# Side-chain swaps in a minibinder against a Veillonella BMC domain protein

The target was a BMC domain protein from Veillonella.

Target sequence: MASNTAICLWETNRIASGFALLDQLLKDYPISFVKHYRICPGKAFFILIADTDVVQQIEQILRDTKQIQYKTITGVHPDVLSVFQQKQKIPTVSHLGIYECSTTVAVFHLANHLAWHHQVHLLSLQIGIGLCGKSILTIAGSYSDLKTIEMELSERYPKDIVSFANISEPSTELLTLL

Starting binder sequence: SREEEDEAVRRLYIAIMDTLYDIMDTLIALMRAAEAKGEEGSAPYAFYRNLRFAVRRTSVANGNLYVAYVDARAQ

Computed backbone of the complex, before any changes:
């Protein structure tokens, strides 16, 4: 898969040490995007975006650091990056697919699979907080495309999808809330 | 048994989808290599793009057939 961009997700229950490590990573590596969250109870969660080789080097540091959990995602489609980094106004669409994923990693894998292999529009990607945070992907496409996607994803990712909905002619009010 | 038949159809559906996705990934890699050389206007690039579209149509058709099978068996 030809994308040179990766995402690194990591969390720690040593918040001050986590920020110190984040500062060191930002000084040592060309990281293009950073976001952090405070997680109850008492964790910090960080999302880094950089070239794959940079993320691989960061991964080695995270692996060698105690009390850090991390996951990486490589080959990230530009549409996934776009919808994650900036919330966009959702246009009027005829058919909407909403997928609730059990983890943050799962929603990125799902979005990436759809972006590379299907002709759907990624409308919204709402991540939960932490590696195990429930996350939501919203897509648009034709009725038949969304039905075949639902069938495939149910077969391919049964543990990762908590719930889903296919909605025809979604209300304007719903679209403003997504 | 009915359950064995349905599992066989499901496995075949997944195997076909996996093969089609592998072909798409290969085509994507070839297109990205050509893009790195500035060859987006070349005949090979056009072939990869058109073939990728054809493979996608096949995956859609496979998906539609599997949905129809599942619907028929639910009746």
């Amino acid at each position: 898969m030809a994308s040179n961009t990766a995402i690194c997700l990591w969390e720690t229950n040593r918040i001050a040490s986590g920020f110190a490590l984040l500062d060191q990573l930002l000084k040592d590596y060309p990281i293009s995007f950073v976001k952090h969250y405070r997680i109850c109870p008492g964790k910090a969660f960080f999302i880094l975006i950089a070239d794959t080789d940079v993320v691989q080097q960061i991964e080695q540091i995270l692996r060698d650091t105690k009390q850090i959990q991390y996951k990486t995602i490589t080959g990230v489609h530009p549409d996934v990056l776009s919808v994650f980094q900036q919330k966009q106004k959702i246009p009027t669409v005829s058919h909407l697919g909403i997928y609730e994923c059990s983890t943050t990693v799962a929603v990125f894998h799902l979005a990436n699979h759809l972006a590379w292999h299907h002709q759907v529009h990624l409308l919204s990607l709402q991540i939960g907080i932490g590696l195990c945070g429930k996350s939501i992907l919203t897509i648009a496409g034709s009725y038949s495309d969304l039905k075949t996607i639902e069938m495939e994803l149910s077969e391919r990712y049964p543990k990762d999808i908590v719930s889903f909905a296919n909605i025809s002619e979604p209300s304007t009010e719903l679209l403003t809330l997504l | 048994s009915r359950e064995e038949e349905d599992e066989a159809v499901r496995r075949l559906y997944i195997a076909i989808m996996d093969t089609l996705y592998d072909i798409m990934d290969t085509l994507i890699a070839l297109m990205r290599a050509a893009e790195a050389k500035g060859e987006e206007g070349s005949a090979p690039y056009a072939f990869y793009r058109n073939l990728r579209f054809a493979v996608r149509r096949t995956s859609v058709a496979n998906g539609n057939l599997y949905v129809a099978y599942v619907d028929a068996r639910a009746q």

All structures and binding outcomes described here were computed, not measured.

## Mutant 1: D18N and I28L

In the binder's first helix, Asp18 formed a salt bridge with target Arg156, and Ile28 rested against target Trp116. Introduced together, D18N and I28L compromised the predicted affinity, so the starting design was kept.

The mutant could not be placed reliably on the target. Removing the charge may have weakened the salt bridge, or leucine may have fitted the tryptophan less well, but the pairing left the cause open.

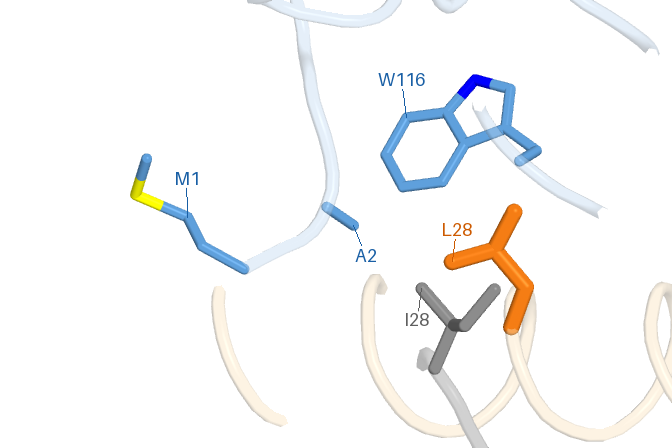
The I28L swap near target Met1, Ala2 and Trp116, with the old side chain in gray, the new one in orange and target residues in blue. Only one of the repeated predictions is pictured each time, with dashes for its possible hydrogen bonds; the text counts only contacts that most of the models share.

## Mutant 2: N64R

Asn64, in the binder's second helix, only grazed target Thr148. In the computational screen, N64R was predicted to weaken binding and was set aside.

No dependable binding geometry emerged. The long, charged arginine may have been hard to accommodate in this version of the binder.

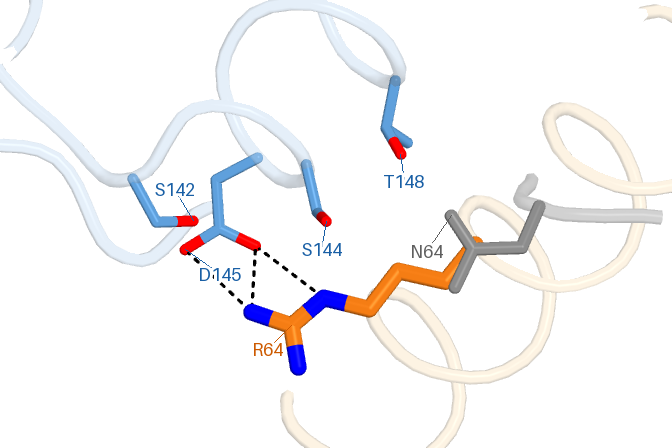
The N64R swap beside target Ser142, Ser144, Asp145 and Thr148.

## Mutant 3: R56K

Arg56, also in the binder's second helix, lay against Gln119 in a target loop. Between the starting design and the R56K mutant, the better predicted binder was the starting design.

Lysine preserved the positive charge, so charge alone seemed insufficient in this setting. The modelled complex was too uncertain to explain more.

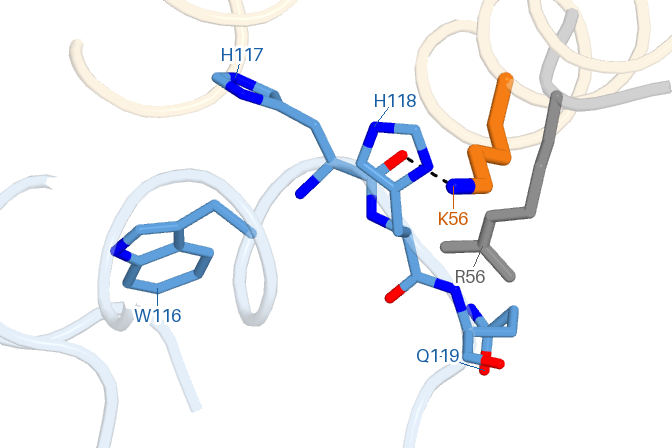
The R56K swap with target Trp116, His117, His118 and Gln119.

## Mutant 4: V70I

Val70, late in the binder's second helix, made a hydrophobic contact with target Met151. Predicted binding under V70I was impaired, and valine stayed.

The mutant's placement was unresolved. Isoleucine is one carbon larger than valine and may have crowded an already snug contact.

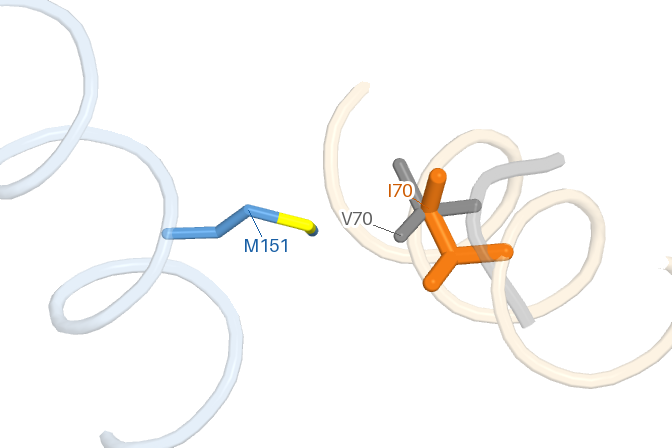
The V70I swap next to target Met151.

## Mutant 5: G63D

Gly63, in the binder's second helix, sat just within reach of target Thr148. As a variant of the starting design, G63D was a weaker predicted binder and was dropped.

There was no trustworthy model of its contacts. Glycine lets helices approach closely, so a charged side chain plausibly lacked room here.

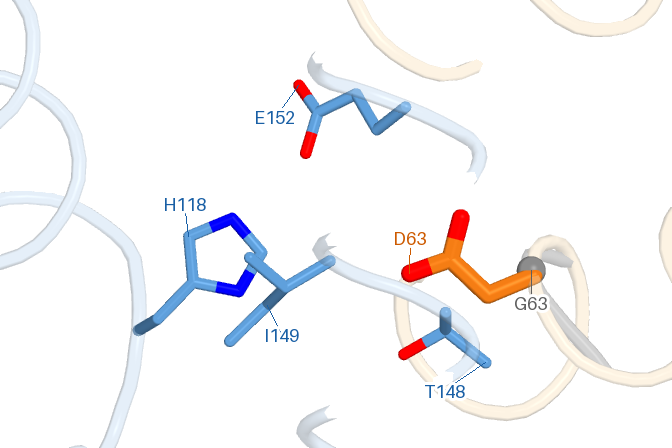
The G63D mutant laid onto the earlier design's pose, with target His118, Thr148, Ile149 and Glu152.

## Mutant 6: D18E

This swap lengthened binder Asp18, the salt-bridge partner of target Arg156, while keeping its charge. Introduced into the binder, D18E lowered the computed affinity, leaving the starting design in place.

No clear arrangement of the complex was obtained. Since both mutants that replaced Asp18 fared worse, the site may have needed aspartate's short reach as well as its charge.

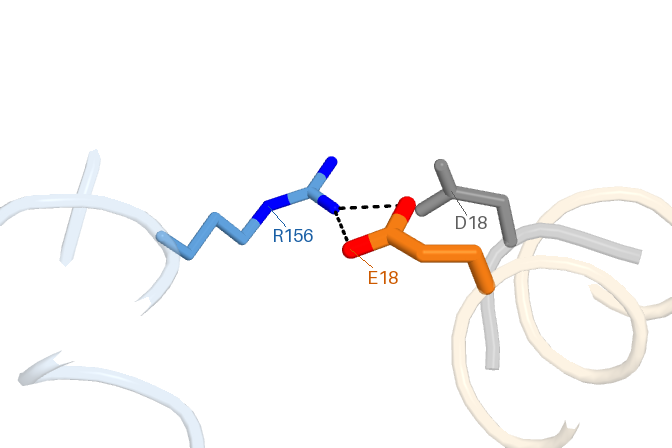
The D18E swap opposite target Arg156.

## Mutant 7: R32G and N64R

Arg32, in the binder's first helix, leaned on target Ala2, while binder Asn64 brushed target Thr148. In the screen, R32G with N64R was predicted to strengthen binding greatly, and this became the best design so far.

Gly32 lay lightly against target Ser3 and Asn4, and Arg64 formed a salt bridge with target Asp145. Other contacts shifted: binder Ile14 reached target Glu155 and binder Ile28 reached target Gly75, while binder Arg56 left target Gln119.

Because N64R alone had been unfavorable, R32G made the difference when Arg64 was present, although it was never tried by itself. Removing bulk near the target's N-terminus may have let the binder settle where Arg64 could find its partner.

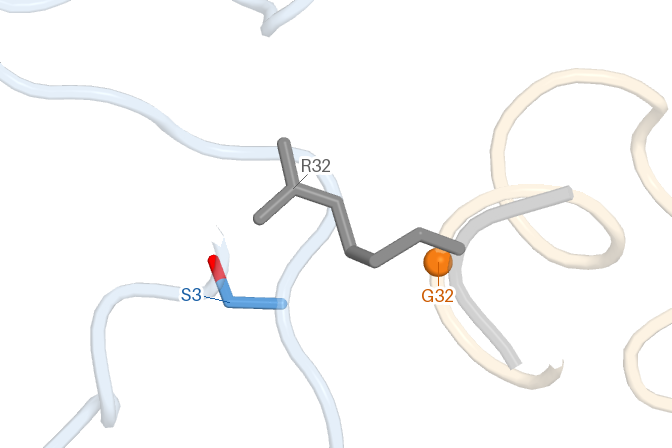
The R32G swap near target Ser3, with the old binder laid onto the new pose.

## Mutant 8: R56K

Binder Arg56 now donated a hydrogen bond to the backbone of target His118. Of the best design so far and its R56K mutant, the better predicted binder was the mutant, which was carried forward.

Lys56 hydrogen-bonded to the backbones of target Ala115 and His118 and nestled against Trp116, His117 and His118. Its compact amino group probably suited the backbone oxygens exposed at the end of this target helix. The same swap had hurt in mutant 3, suggesting that its value depended on how the binder was seated.

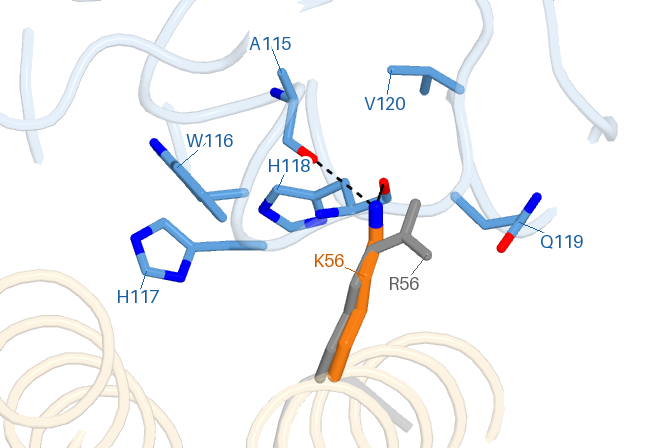
The R56K swap beside the target stretch from Ala115 to Val120.

## Mutant 9: R64H

Binder Arg64 held the salt bridge to target Asp145. Predicted binding under R64H was essentially preserved, and arginine was retained.

His64 touched target Ser144 and Asp145 and hydrogen-bonded to the latter. A well-placed hydrogen bond to this carboxylate could apparently stand in for a charge pair.

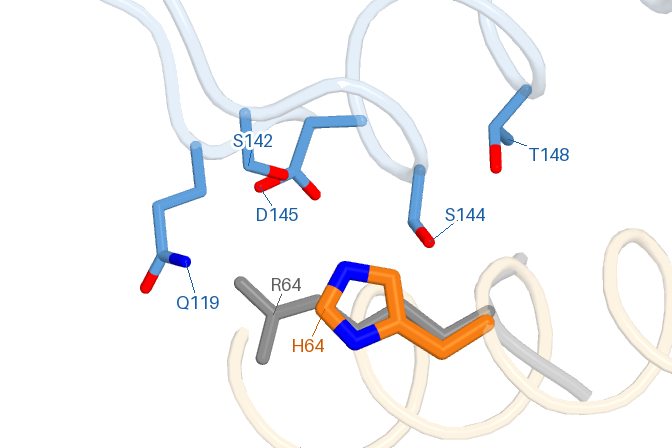
The R64H swap with target Gln119, Ser142, Ser144, Asp145 and Thr148.

## Mutant 10: R64S

Here a small hydroxyl side chain replaced binder Arg64, the partner of target Asp145. As a variant of the best design so far, R64S was a weaker predicted binder and was not kept.

Ser64 hydrogen-bonded to target Ser144 but did not engage Asp145. Alongside the histidine result, this suggested that reaching the aspartate mattered more than simply being polar.

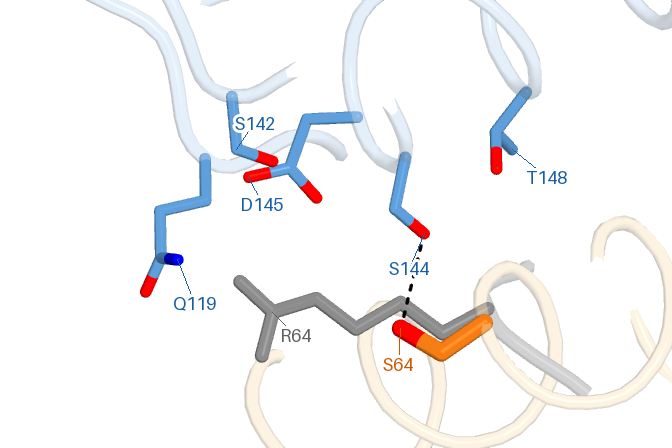
The R64S swap with target Gln119, Ser142, Ser144, Asp145 and Thr148.

## Mutant 11: R52Y

Arg52, in the binder's second helix, rested on target Trp116. Introduced into the binder, R52Y gave a much improved predicted affinity, making this the best design so far.

Tyr52 kept that contact, added one with target Met1 and hydrogen-bonded to the Trp116 backbone. Binder Met31 also met target Met1, and hydrogen bonds formed from binder Asp25 to target His117 and from the binder's Gly32 backbone to target Ser3. Tyrosine likely suited the site because its ring offered a broad packing surface while its hydroxyl satisfied a backbone group.

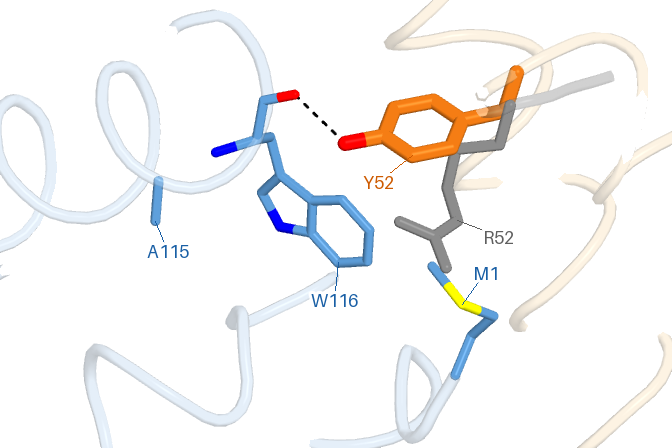
The R52Y swap among target Met1, Ala115 and Trp116.

## Mutant 12: I16V and Y69F

Neither Ile16 in the binder's first helix nor Tyr69 in its second made lasting contact with the target. In the screen, I16V with Y69F was predicted to leave binding about unchanged, and neither was adopted.

The new residues also stayed off the interface, which probably explained why these modest trims were tolerated.

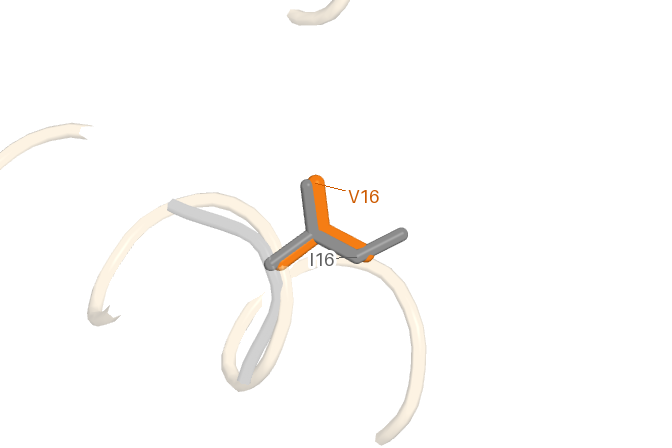
The I16V swap, with no target residue close enough to be drawn.

## Mutant 13: Y13N and K56M

Tyr13, in the binder's first helix, touched and hydrogen-bonded to target Glu152, while binder Lys56 bonded to the backbones of target Ala115 and His118. Between the best design so far and the mutant carrying Y13N and K56M, the former was by far the better predicted binder and was kept.

Asn13 had no stable target contact. Met56 lay against target His117 and Gln119 but lacked an amino group to bond with the backbone. Either loss could have been costly, and their shares could not be separated.

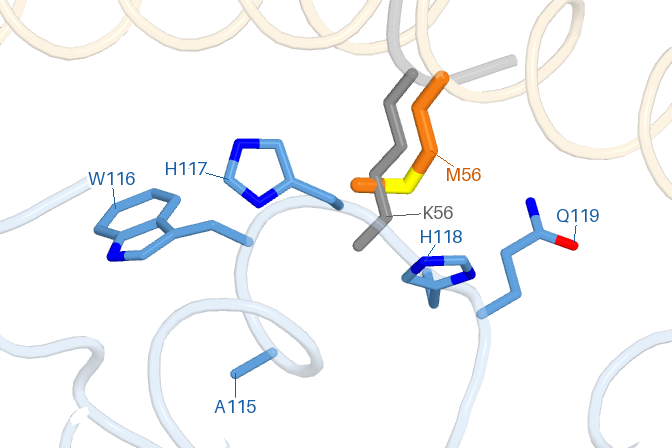
The K56M swap beside the target stretch from Ala115 to Gln119.

## Mutant 14: K56D

This swap shortened binder Lys56 and reversed its charge where it met the backbones of target Ala115 and His118. Predicted binding under K56D was severely impaired, so lysine stayed.

The mutant found no convincing position on the target. Aspartate could not donate lysine's hydrogen bonds and would probably have been repelled by the backbone oxygens.

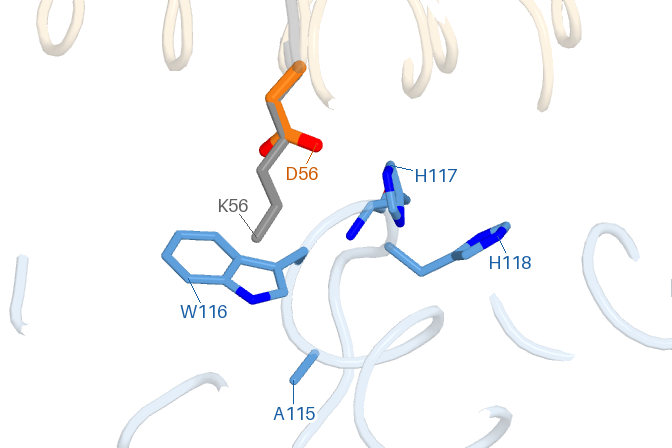
The K56D mutant laid onto the earlier design's pose, with target Ala115, Trp116, His117 and His118.

## Mutant 15: V67S

Val67, in the binder's second helix, sat against Ser144, Lys147, Thr148 and Met151 along a target helix. As a variant of the best design so far, V67S was expected to bind more weakly and was discarded.

Ser67 only skimmed the same residues. Although several of them are polar, their carbon atoms apparently formed a patch better filled by valine.

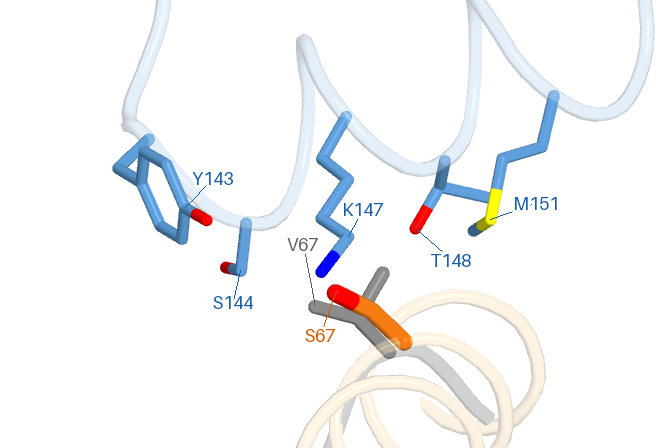
The V67S swap facing target Tyr143, Ser144, Lys147, Thr148 and Met151.

## Mutant 16: I28F and G32Q

Binder Ile28 contacted target Trp116, and the backbone of binder Gly32 hydrogen-bonded to target Ser3. Introduced together, I28F and G32Q sharply compromised the predicted affinity, and both were left behind.

Phe28 still touched the tryptophan, and Gln32 bonded to the serine's backbone. However, binder Glu35 lost its hydrogen bonds to the backbones of target Ser3 and Asn4. Added bulk may have displaced the target's N-terminus, though neither swap could be blamed individually.

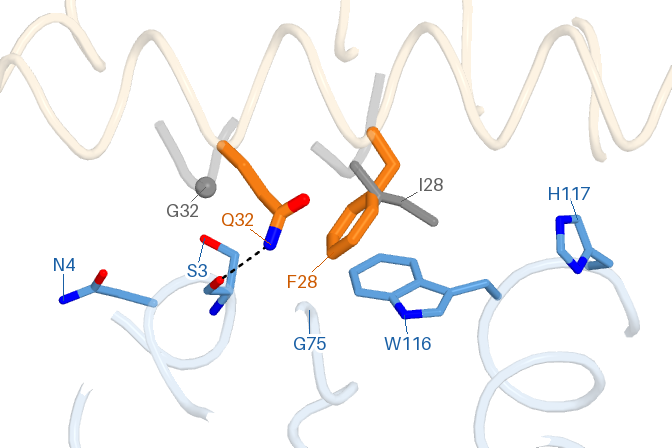
The I28F and G32Q swaps with target Ser3, Asn4, Gly75, Trp116 and His117.

## Mutant 17: M31I

Met31, in the binder's first helix, lay against target Met1. In the screen, M31I was predicted to leave binding much the same, so methionine was retained.

Ile31 maintained that contact, with some rearrangement nearby. The position seemed to accept either hydrophobic shape.

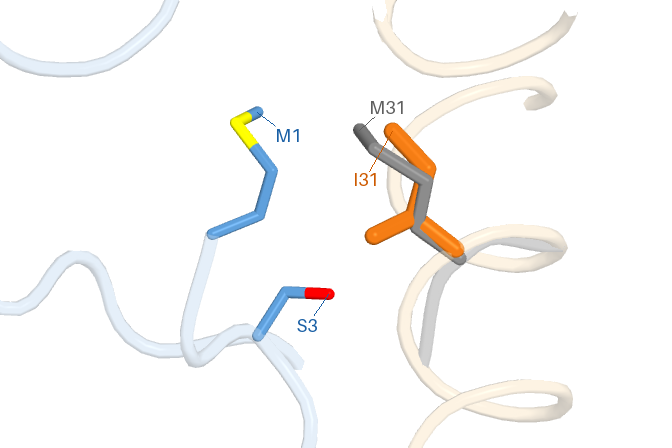
The M31I swap near target Met1 and Ser3.

## The overall best design

Mutant 11 ranked best, with far stronger predicted binding than the starting design. It carried R32G, R52Y, R56K and N64R.

Final binder sequence: SREEEDEAVRRLYIAIMDTLYDIMDTLIALMGAAEAKGEEGSAPYAFYRNLYFAVKRTSVANGRLYVAYVDARAQ

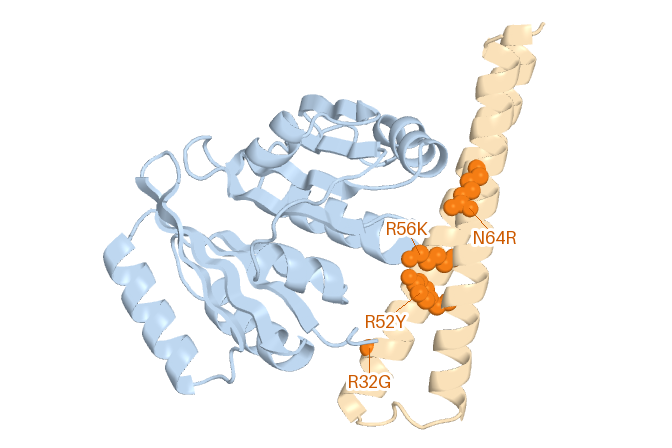
The whole final complex, with the target in pale blue, the binder in pale orange and side chains that differ from the start as orange spheres.

## What this target wants from a binder

Around target Ala115 to His118, the predictions favored side chains that combined packing with hydrogen bonds to the backbone: tyrosine at binder position 52 and, once Gly32 and Arg64 were present, lysine at 56. Near the target's N-terminus, they favored glycine at binder position 32, accepted methionine or isoleucine at 31, and gave no reason to replace neighboring Ile28.

Along the target helix from Tyr143 to Arg156, the preferred binder residues were aspartate at 18, glycine at 63, valine at 67 and 70, and arginine or histidine at 64 to reach target Asp145. Binder Arg10, Tyr13, Tyr21 and Glu35 also supported the modelled interface, although none was changed on its own.

The predictions argued against negative charge at binder positions 56 and 63, serine at 64 or 67, larger side chains at 18 or 70, enlarging 28 and 32 together, and giving up the hydrogen bonds of 13 and 56 together. They also favored retesting swaps after the interface shifted, since R56K and N64R each weakened predicted binding in the starting design yet both belonged to the best one.